# Mutating an antibody Fv against ribosomal protein bL21

The target was large ribosomal subunit protein bL21: MFAIVKIAGQQFRVQKDQTLFVPRVSGNAGDALEFNDVLLTNSDGKLSIGDAANAVIKAEIVGHVQGDKVIAFKMKRRKGFRKKHGHRTQYSQIKITGISGEKN

The starting Fv, with VH and VL each numbered sequentially: VH: QVQLVQSGAEVKKPGASVKVSCKASGYTFTRYFLNWVRQAPGQGLEWMGEILPILGTLYYDEKFQGRVTMTRDTSISTAYMELSRLRSDDTAVYYCARPSLEDFHGYDYWGQGTTVTVSS VL: DIQMTQSPSFLSASVGDRVTITCRASQSVSKSVAWYQQKPEKAPKRLIYKISNLASGVPSRFSGSGSGTEFTLTISSLQPEDFATYYCQQYLQYPFTFGQGTKLEIK

The predicted pose of the binder on its target:
């Protein structure tokens, strides 16, 4: 099962046990997170899009990092992270702990 | 029967661009990620990136940042990979590949490959 | 990036032998590991996915095992048609990465 979730205006493909870097989120390492802005789910070939994508993405904060060399995401809007002079883009590493079938 | 049919071989000079096509048939093109993987002569496999046609979602390896463009035309079930500012070390066979629908279990179908030769 | 390191890089064996190829990930990749067979001038063919699941149409002499960071591909009784290069792949975390390959030679 995978989902496409929007976090801070960016799209991410997520599946259970995946780690990824996202724009900085509030909280401390070990804190649980939920993401509800799901654009698409796929469960064993059953594709649901838009309002039919009824899932909650559960995640855990692994840690927070700053700087360009930790950017692993190749989204078409990558340059937007570095628009301001002297600013370091902040990221959180998160681990996807589950994708449940219903939005809260 | 799932098929991925790629465009023909290309010979390019350094500094040029190449655009490889991958036409899908036998499945719902918009529902699967399409991946691009290349292989230099005598070398291993190198993942370049992927696109999900229904949303246009893109991911690609940072080493190709600024040089690769992956697109699709859902009306003709075709994906494209364009690589610009070509160098001699871009000489490779370029594959499109489809991951399994159920849960991303590697690539169950591959295109026949497109040989791109970059010669000075 | 997660590095996938295969060993050995070259393997020579006789028909009927049991062979194993090892793949080590630089960090945990959960169950997101596949194995491919590639013959000269052909696209790769998926053999194993999710560590140990046999892909459709693949002979039962092929098997996969492992957990965490260490994974193996096993051919229980080597056949002449198994002459190929074998790759592992992690598909958990971007960028997806392949091992460097193991060339299997008969004899």
């Amino acid at each position: 099962m995978f989902a496409i979730v929007k976090i801070a205006g960016q799209q991410f493909r997520v599946q259970k046990d995946q780690t990824l870097f996202v724009p900085r989120v509030s909280g401390n390492a070990g804190d649980a997170l939920e993401f509800n802005d799901v654009l698409l789910t796929n469960s064993d070939g059953k594709l649901s899009i838009g309002d039919a994508a009824n899932a909650v993405i559960k995640a855990e904060i692994v840690g927070h990092v700053q700087g360009d060399k930790v950017i692993a995401f190749k989204m078409k809007r990558r340059k937007g992270f570095r628009k301001k002079h002297g600013h370091r883009t902040q990221y959180s590493q998160i681990k996807i702990t589950g994708i449940s079938g219903e939005k809260n | 029967q799932v098929q991925l049919v790629q465009s023909g071989a290309e010979v390019k000079k350094p500094g040029a661009s190449v655009k490889v096509s991958c036409k899908a048939s036998g499945y719902t093109f918009t529902r699967y990620f399409l991946n691009w993987v290349r292989q230099a002569p005598g070398q291993g496999l190198e993942w370049m990136g992927e696109i999900l046609p229904i949303l246009g979602t893109l991911y690609y390896d940072e080493k190709f940042q600024g040089r690769v463009t992956m697109t699709r035309d859902t009306s003709i079930s075709t994906a494209y990979m364009e690589l610009s500012r070509l160098r001699s070390d871009d000489t490779a066979v370029y594959y499109c590949a489809r991951p399994s629908l159920e849960d991303f279990h590697g690539y169950d179908y591959w295109g026949q490959g497109t040989t791109v030769t970059v010669s000075s | 990036d997660i590095q996938m390191t295969q060993s050995p890089s070259f393997l020579s064996a006789s028909v009927g032998d049991r062979v194993t190829i090892t793949c080590r990930a630089s960090q945990s990749v959960s169950k997101s590991v596949a194995w491919y067979q590639q013959k000269p001038e052909k696209a790769p063919k998926r053999l194993i996915y999710k560590i140990s699941n046999l892909a459709s149409g693949v002979p039962s002499r092929f098997s996969g095992s492992g957990s965490g960071t260490e994974f193996t591909l096993t051919i229980s009784s080597l056949q002449p048609e198994d002459f190929a290069t074998y790759y592992c792949q992690q598909y958990l975390q971007y960028p997806f990465t392949f091992g460097q390959g193991t060339k299997l030679e008969i004899k």

All the structures and binding effects described here were computed, and none were measured.

## The VH hydrophobic contacts and the VL loops

The first variant combined VH I54W and VH G56M, and its predicted consequence for complex formation was a loss. VH I54 in CDR-H2 had rested against target I49, while VH G56 had no steady partner. The variant could not be placed reliably on the target. Both mutations added bulk and may have crowded the loop, but their effects could not be separated.

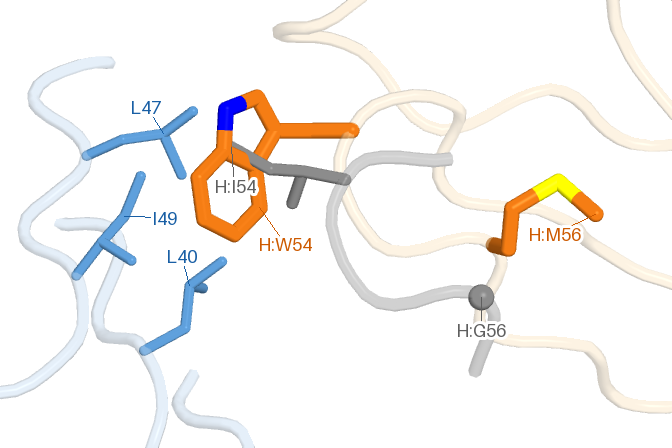
VH I54W and VH G56M near target L40, L47 and I49, with old side chains in gray, new ones in orange and target residues in blue. The close-ups each come from a single predicted structure, whose polar contacts are dashed; the text follows the consensus of the predictions, so the two can differ.

The variant with VH F33A and VL S30H was predicted to lose a great deal of affinity. The VH F33 ring in CDR-H1 had touched target F2, I4 and R13, and VL S30 in CDR-L1 had hydrogen-bonded to target D17. No dependable pose emerged. Alanine cannot cover the surface that a phenyl ring does, a plausible cause, though the histidine may also have contributed.

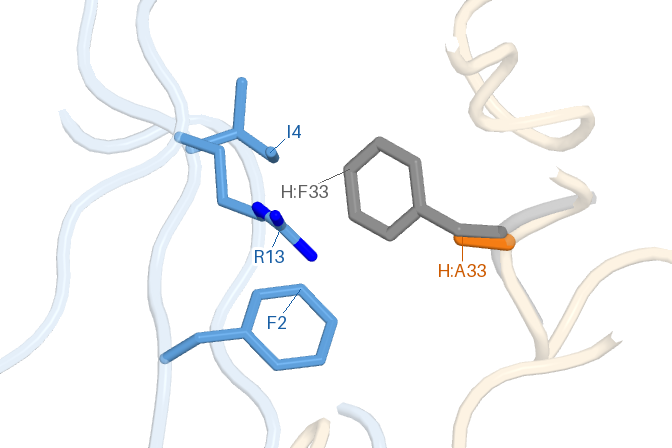
VH F33A beside target F2, I4 and R13, with the variant laid onto the earlier design's pose.

According to the structural model, VH Y59G with VL Q93L decreased binding. VH Y59 in CDR-H2 had lain against target F12 and R13 and hydrogen-bonded to the target backbone from Q11 to R13. VL Q93 in CDR-L3 had hydrogen-bonded to target T19. The new binding arrangement was uncertain, but neither glycine nor leucine can supply a side-chain hydrogen bond.

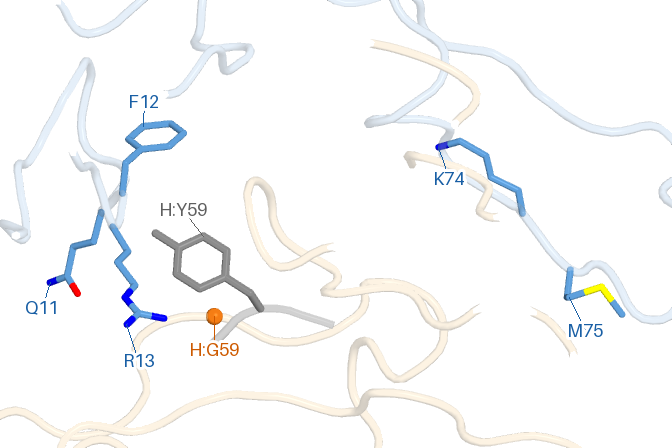
VH Y59G with target Q11, F12, R13, K74 and M75.

VH R31D with VL L92F came out behind the starting design in predicted binding. VH R31 in CDR-H1 had leaned on target L47, and VL L92 in CDR-L3 on target D17 and Q18. Aspartate reverses arginine's charge and lacks its long hydrocarbon stem, which may have mattered. Without a trustworthy pose, however, the new contacts were unknown.

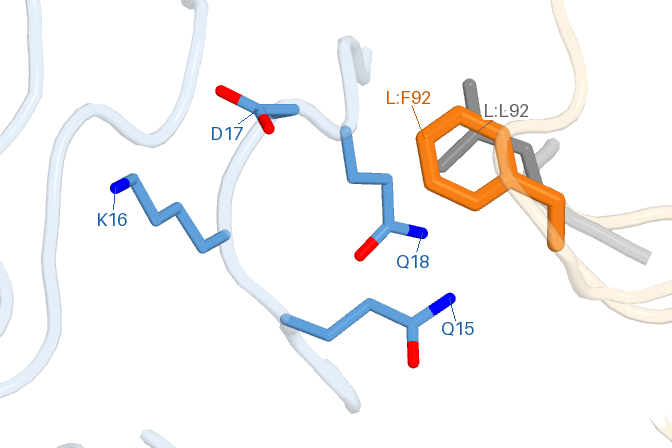
VL L92F beside target Q15, K16, D17 and Q18.

Pairing VL S30T with VL L92F was a probable wash. The threonine did not keep the hydrogen bond to target D17, and the phenylalanine met target T19 instead of D17 and Q18. VL Y94 and VL F96 also let go of target R13, and VH Y59 stopped packing against target F12. These contacts did not explain the even result. The starting design remained the best design so far.

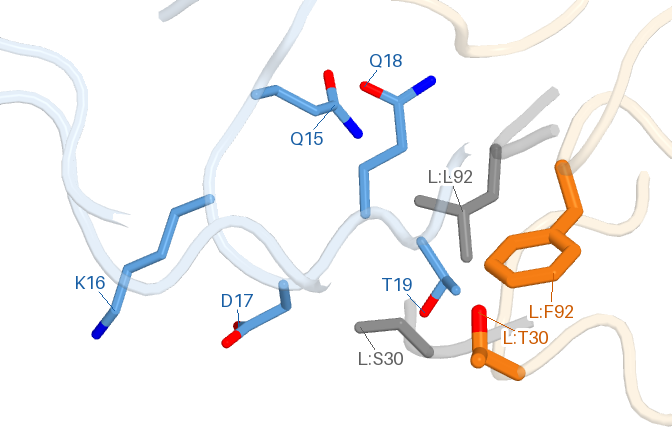
VL L92F and VL S30T along the target stretch from Q15 to T19.

With VL Q93N alone, the Fv was predicted to bind far better. Glutamine had hydrogen-bonded to target T19, and asparagine kept that interaction while also bonding to the T19 backbone. The same amide on a shorter arm apparently suited this target strand. The pose shifted too, and VH Y59 gave up its contacts with target Q11 and F12. This became the best design so far, and VL N93 was carried forward.

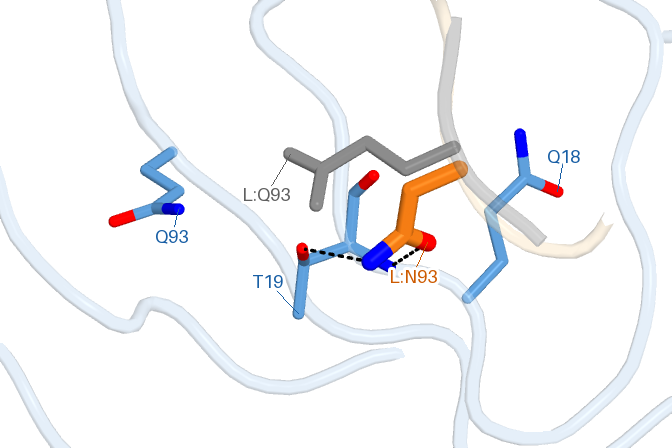
VL Q93N beside target Q18, T19 and the target's own Q93.

## Around target I4 and the D44 loop

For VH F33V with VH L55G, the computed result was a large loss of binding. VH F33 had covered target F2, I4 and R13, and VH L55 in CDR-H2 had met target I4, L39 and L40. The model found no convincing placement for the variant. Both mutations removed hydrophobic surface from around target I4, probably leaving that patch poorly covered.

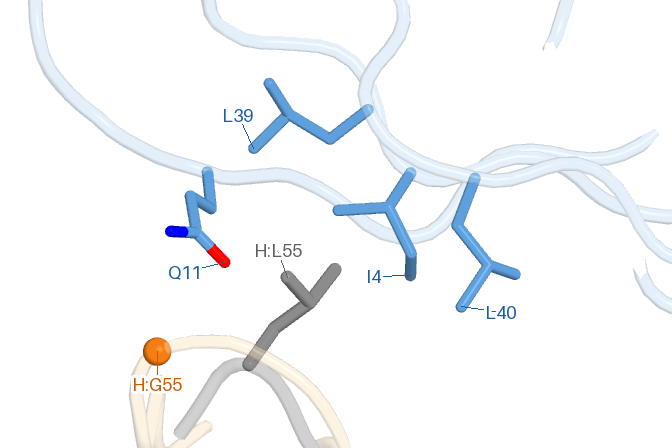
VH L55G near target I4, Q11, L39 and L40, with the variant laid onto the earlier design's pose.

The VH L52I variant was expected to bind much more weakly. Both leucine and isoleucine at this CDR-H2 position touched target I4, but the Fv moved, and VH R31 picked up a hydrogen bond to the backbone of target G45. The contacts alone did not account for the drop. Isoleucine branches closer to the backbone, so the site may have been sensitive to shape even at equal size.

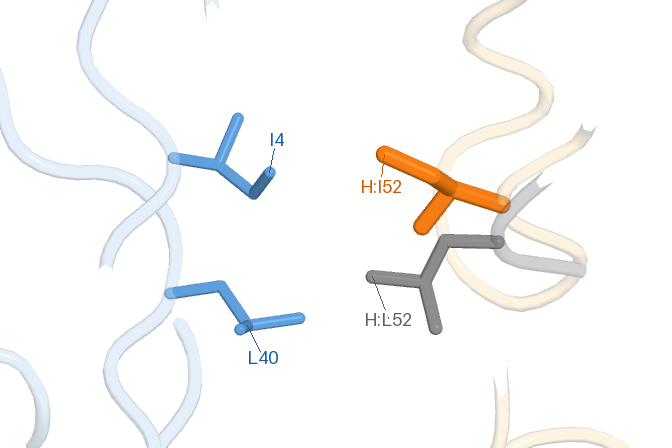
VH L52I beside target I4 and L40.

In the model, VH E102R together with VL S32N increased binding. VH E102 in CDR-H3 had only grazed target D44, whereas arginine settled against it and hydrogen-bonded to its backbone. VL N32 in CDR-L1 bonded to target Q15 as serine had, and VL S30 lost its packing against target D17. Swapping a negative charge for a positive one beside an aspartate was a plausible source of the gain, although neither mutation was tested alone. Both were carried forward.

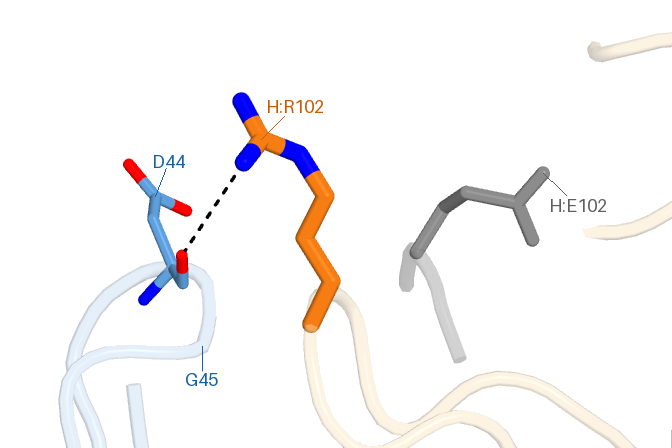
VH E102R beside target D44 and G45, with the old binder laid onto the new pose.

VH T57I with VH R102Y fell far behind the best design so far in the prediction. In CDR-H2, isoleucine kept threonine's packing against target I4 and Q11 but lost the hydrogen bond to Q11. Tyrosine lay against target D44 and G45 without arginine's backbone bond, and VH L52 came away from target I4. Nonpolar contact seemed a poor substitute for the polar interactions removed.

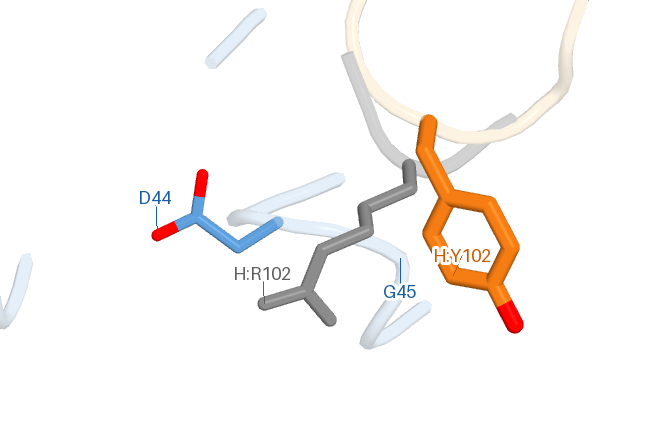
VH R102Y beside target D44 and G45.

Combining VH L52I with VL L92M was a probable impairment, and a large one. Isoleucine still touched target I4, and methionine kept leucine's contacts with target Q15, D17 and Q18 while bonding to Q18 through its own backbone. The pose shifted, bringing VH F33 to target L40 and VL N93 to target Q18, but hydrogen bonds to the side chains of target D17, T19 and R13 broke. Since VH L52I had fared badly alone, the methionine could not be singled out.

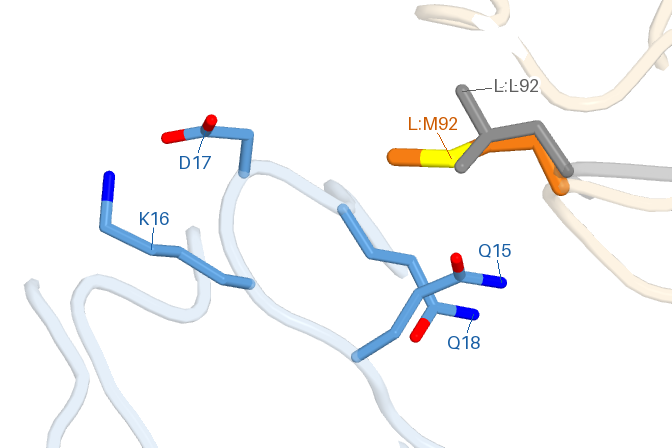
VL L92M beside target Q15, K16, D17 and Q18.

With VH R31F and VH F33Y, the Fv was predicted to bind far worse. The CDR-H1 partners stayed the same: VH F31 met target L47, and VH Y33 met target F2, I4 and R13. Elsewhere, VL Y94 lost its hydrogen bond to target R13. So small a change in contacts hardly explained the result, though an added hydroxyl may have been unwelcome beside the hydrophobic patch.

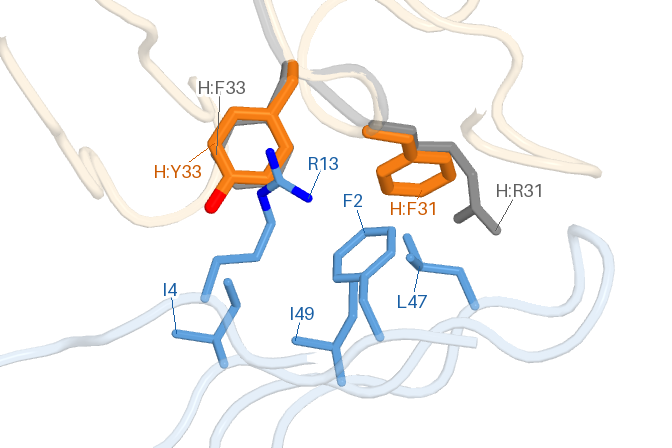
VH F33Y and VH R31F with target F2, I4, R13, L47 and I49.

The modelled effect of VH T57I with VH H105G was a loss of binding. Isoleucine again touched target I4 and Q11 without the hydrogen bond, and VH position 105 in CDR-H3 had no steady partner before or after. As the pose moved, VH Y59 reached target R13 and F73, while VH F33 and VH L52 both left target I4. This fitted a role for the threonine hydroxyl, but glycine could also have loosened CDR-H3.

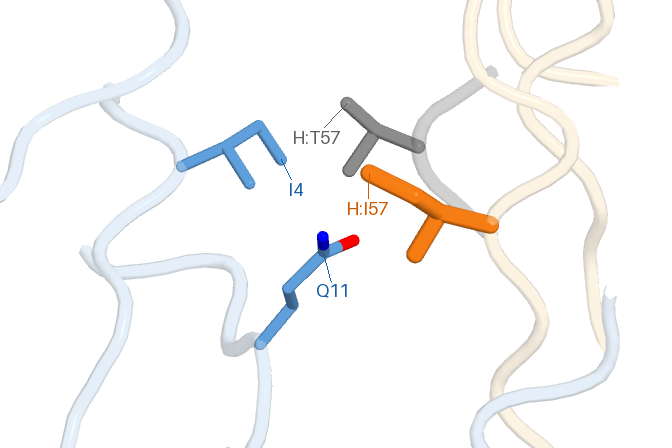
VH T57I beside target I4 and Q11.

The variant carrying VH F33M and VH R102F lost predicted affinity. Methionine held on to target R13 but no longer reached target F2 or I4. Phenylalanine at VH 102 touched target G45 in place of arginine's packing and hydrogen bond at target D44. Either the uncovered hydrophobic patch or the weaker hold on the target loop could have been responsible.

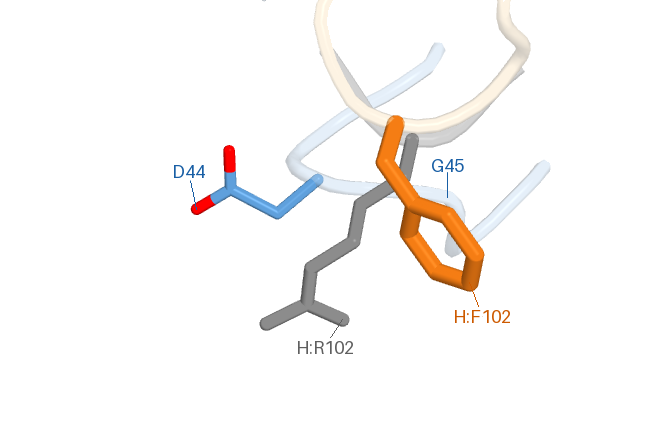
VH R102F beside target D44 and G45.

## CDR-L3 and the target L47 edge

According to the model, VL S30T with VL N93K sharply decreased binding. VL S30 had hydrogen-bonded to target D17, and VL N93 to both the side chain and backbone of target T19. The variant's position on the target was unresolved. Lysine is longer than asparagine and its charged tip cannot accept a hydrogen bond, so it probably could not reproduce that pairing. The threonine's share was unknown.

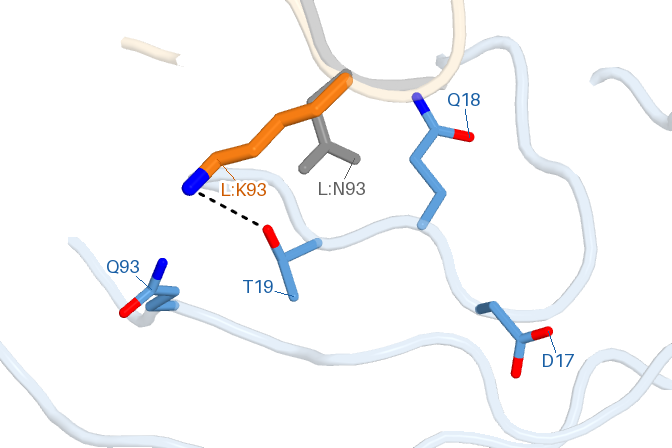
VL N93K near target D17, Q18, T19 and Q93.

VH F104G with VL Y94W came out ahead of the best design so far in predicted binding. VL Y94 had hydrogen-bonded to target R13, while tryptophan spread across target F12, R13 and L20. Glycine gave up the contacts of VH F104 with target F2 and R13, but its CDR-H3 neighbour VH L101 now reached target F2 and L47, and the VL L92 backbone bonded to target Q15.

The broader ring and repacked loop seemed to outweigh the losses, which also included VH I54 against target I49 and the bond from VL N32 to target Q15. Neither mutation could be credited alone, and both were kept.

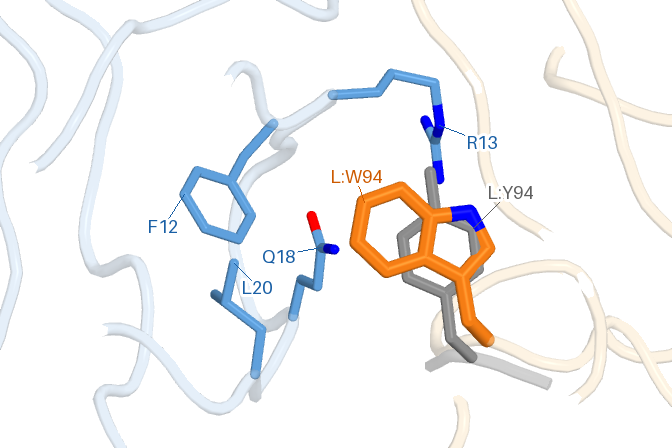
VL Y94W among target F12, R13, Q18 and L20.

With VL L92F on its own, the Fv was expected to bind far worse. Leucine had nestled against target Q15, D17 and Q18. Phenylalanine packed only against Q15, although its backbone bonded to target R13 as well as Q15. The pose shifted, taking VH F33 off target I4 and R13 and onto target L40 and L47. Since this mutation had been tolerated alongside VL S30T in the starting design, its cost apparently depended on the surrounding residues.

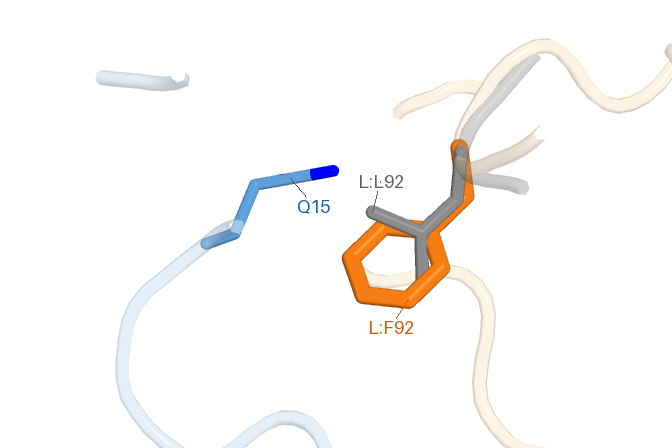
VL L92F beside target Q15, with the old binder laid onto the new pose.

For VH R31L, the predicted consequence was weaker binding. Leucine touched target L47 just as arginine had. VH L101 lost its packing against target F2 and N42, while VH Q65, VH D103 and VL N32 gained contacts with target F73, M1 and Q15, respectively. The local contact did not explain the loss, which may have come indirectly through CDR-H3.

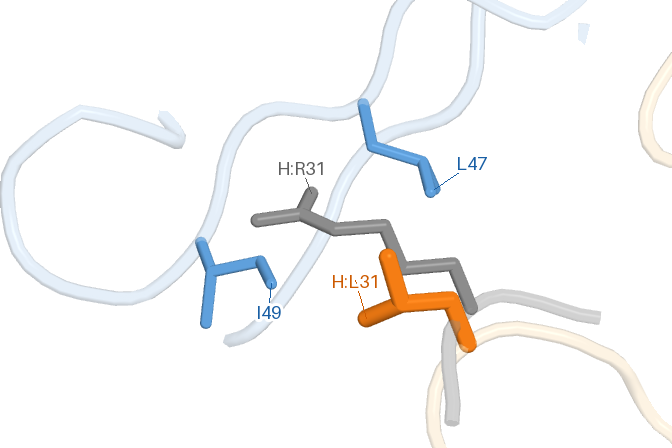
VH R31L beside target L47 and I49.

## The whole interface

The overall best design carried VH E102R, VH F104G, VL S32N, VL Q93N and VL Y94W. It had a confidently modelled interface and was predicted to bind far better than the start.

Its sequence: VH: QVQLVQSGAEVKKPGASVKVSCKASGYTFTRYFLNWVRQAPGQGLEWMGEILPILGTLYYDEKFQGRVTMTRDTSISTAYMELSRLRSDDTAVYYCARPSLRDGHGYDYWGQGTTVTVSS VL: DIQMTQSPSFLSASVGDRVTITCRASQSVSKNVAWYQQKPEKAPKRLIYKISNLASGVPSRFSGSGSGTEFTLTISSLQPEDFATYYCQQYLNWPFTFGQGTKLEIK

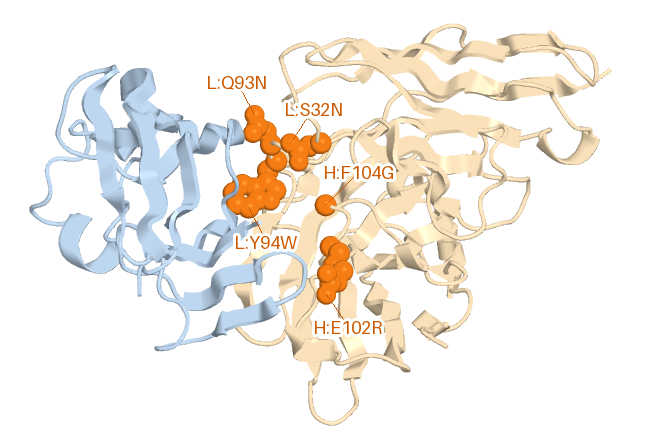
The final complex, with the target in pale blue, the binder in pale orange and the side chains that differ from the start as orange spheres.

On the VH side, the predictions favored closely fitted hydrophobic cover for target F2, I4, L40 and L47, supplied by phenylalanine at VH 33 and leucines at VH 52, 55 and 101. Around these, VH E50 formed a salt bridge with target R13, VH T57 hydrogen-bonded to target Q11, and arginine was preferred at VH 31 beside target L47. Arginine at VH 102 and glycine at VH 104 each arrived in a favorable pair, though neither held a steady target contact in the final model.

On the VL side, the predictions favored short polar side chains, with serine at VL 30 for target D17 and, most clearly, asparagine at VL 93 for target T19. Leucine at VL 92 fitted target Q15, D17 and Q18, while the backbone at VL 91 and 92 bonded to Q15. Aromatic rings at VL 94 and 96 met target R13, with the tryptophan extending to target F12 and L20.

Single mutations argued against isoleucine at VH 52, leucine at VH 31 and, in the final setting, phenylalanine at VL 92. Paired mutations suggested, less directly, avoiding any replacement of VH F33 tried here, extra bulk at VH 54 and 56, aromatics at VH 102, and side chains that give up the hydrogen bonds of VH T57 or VL N93.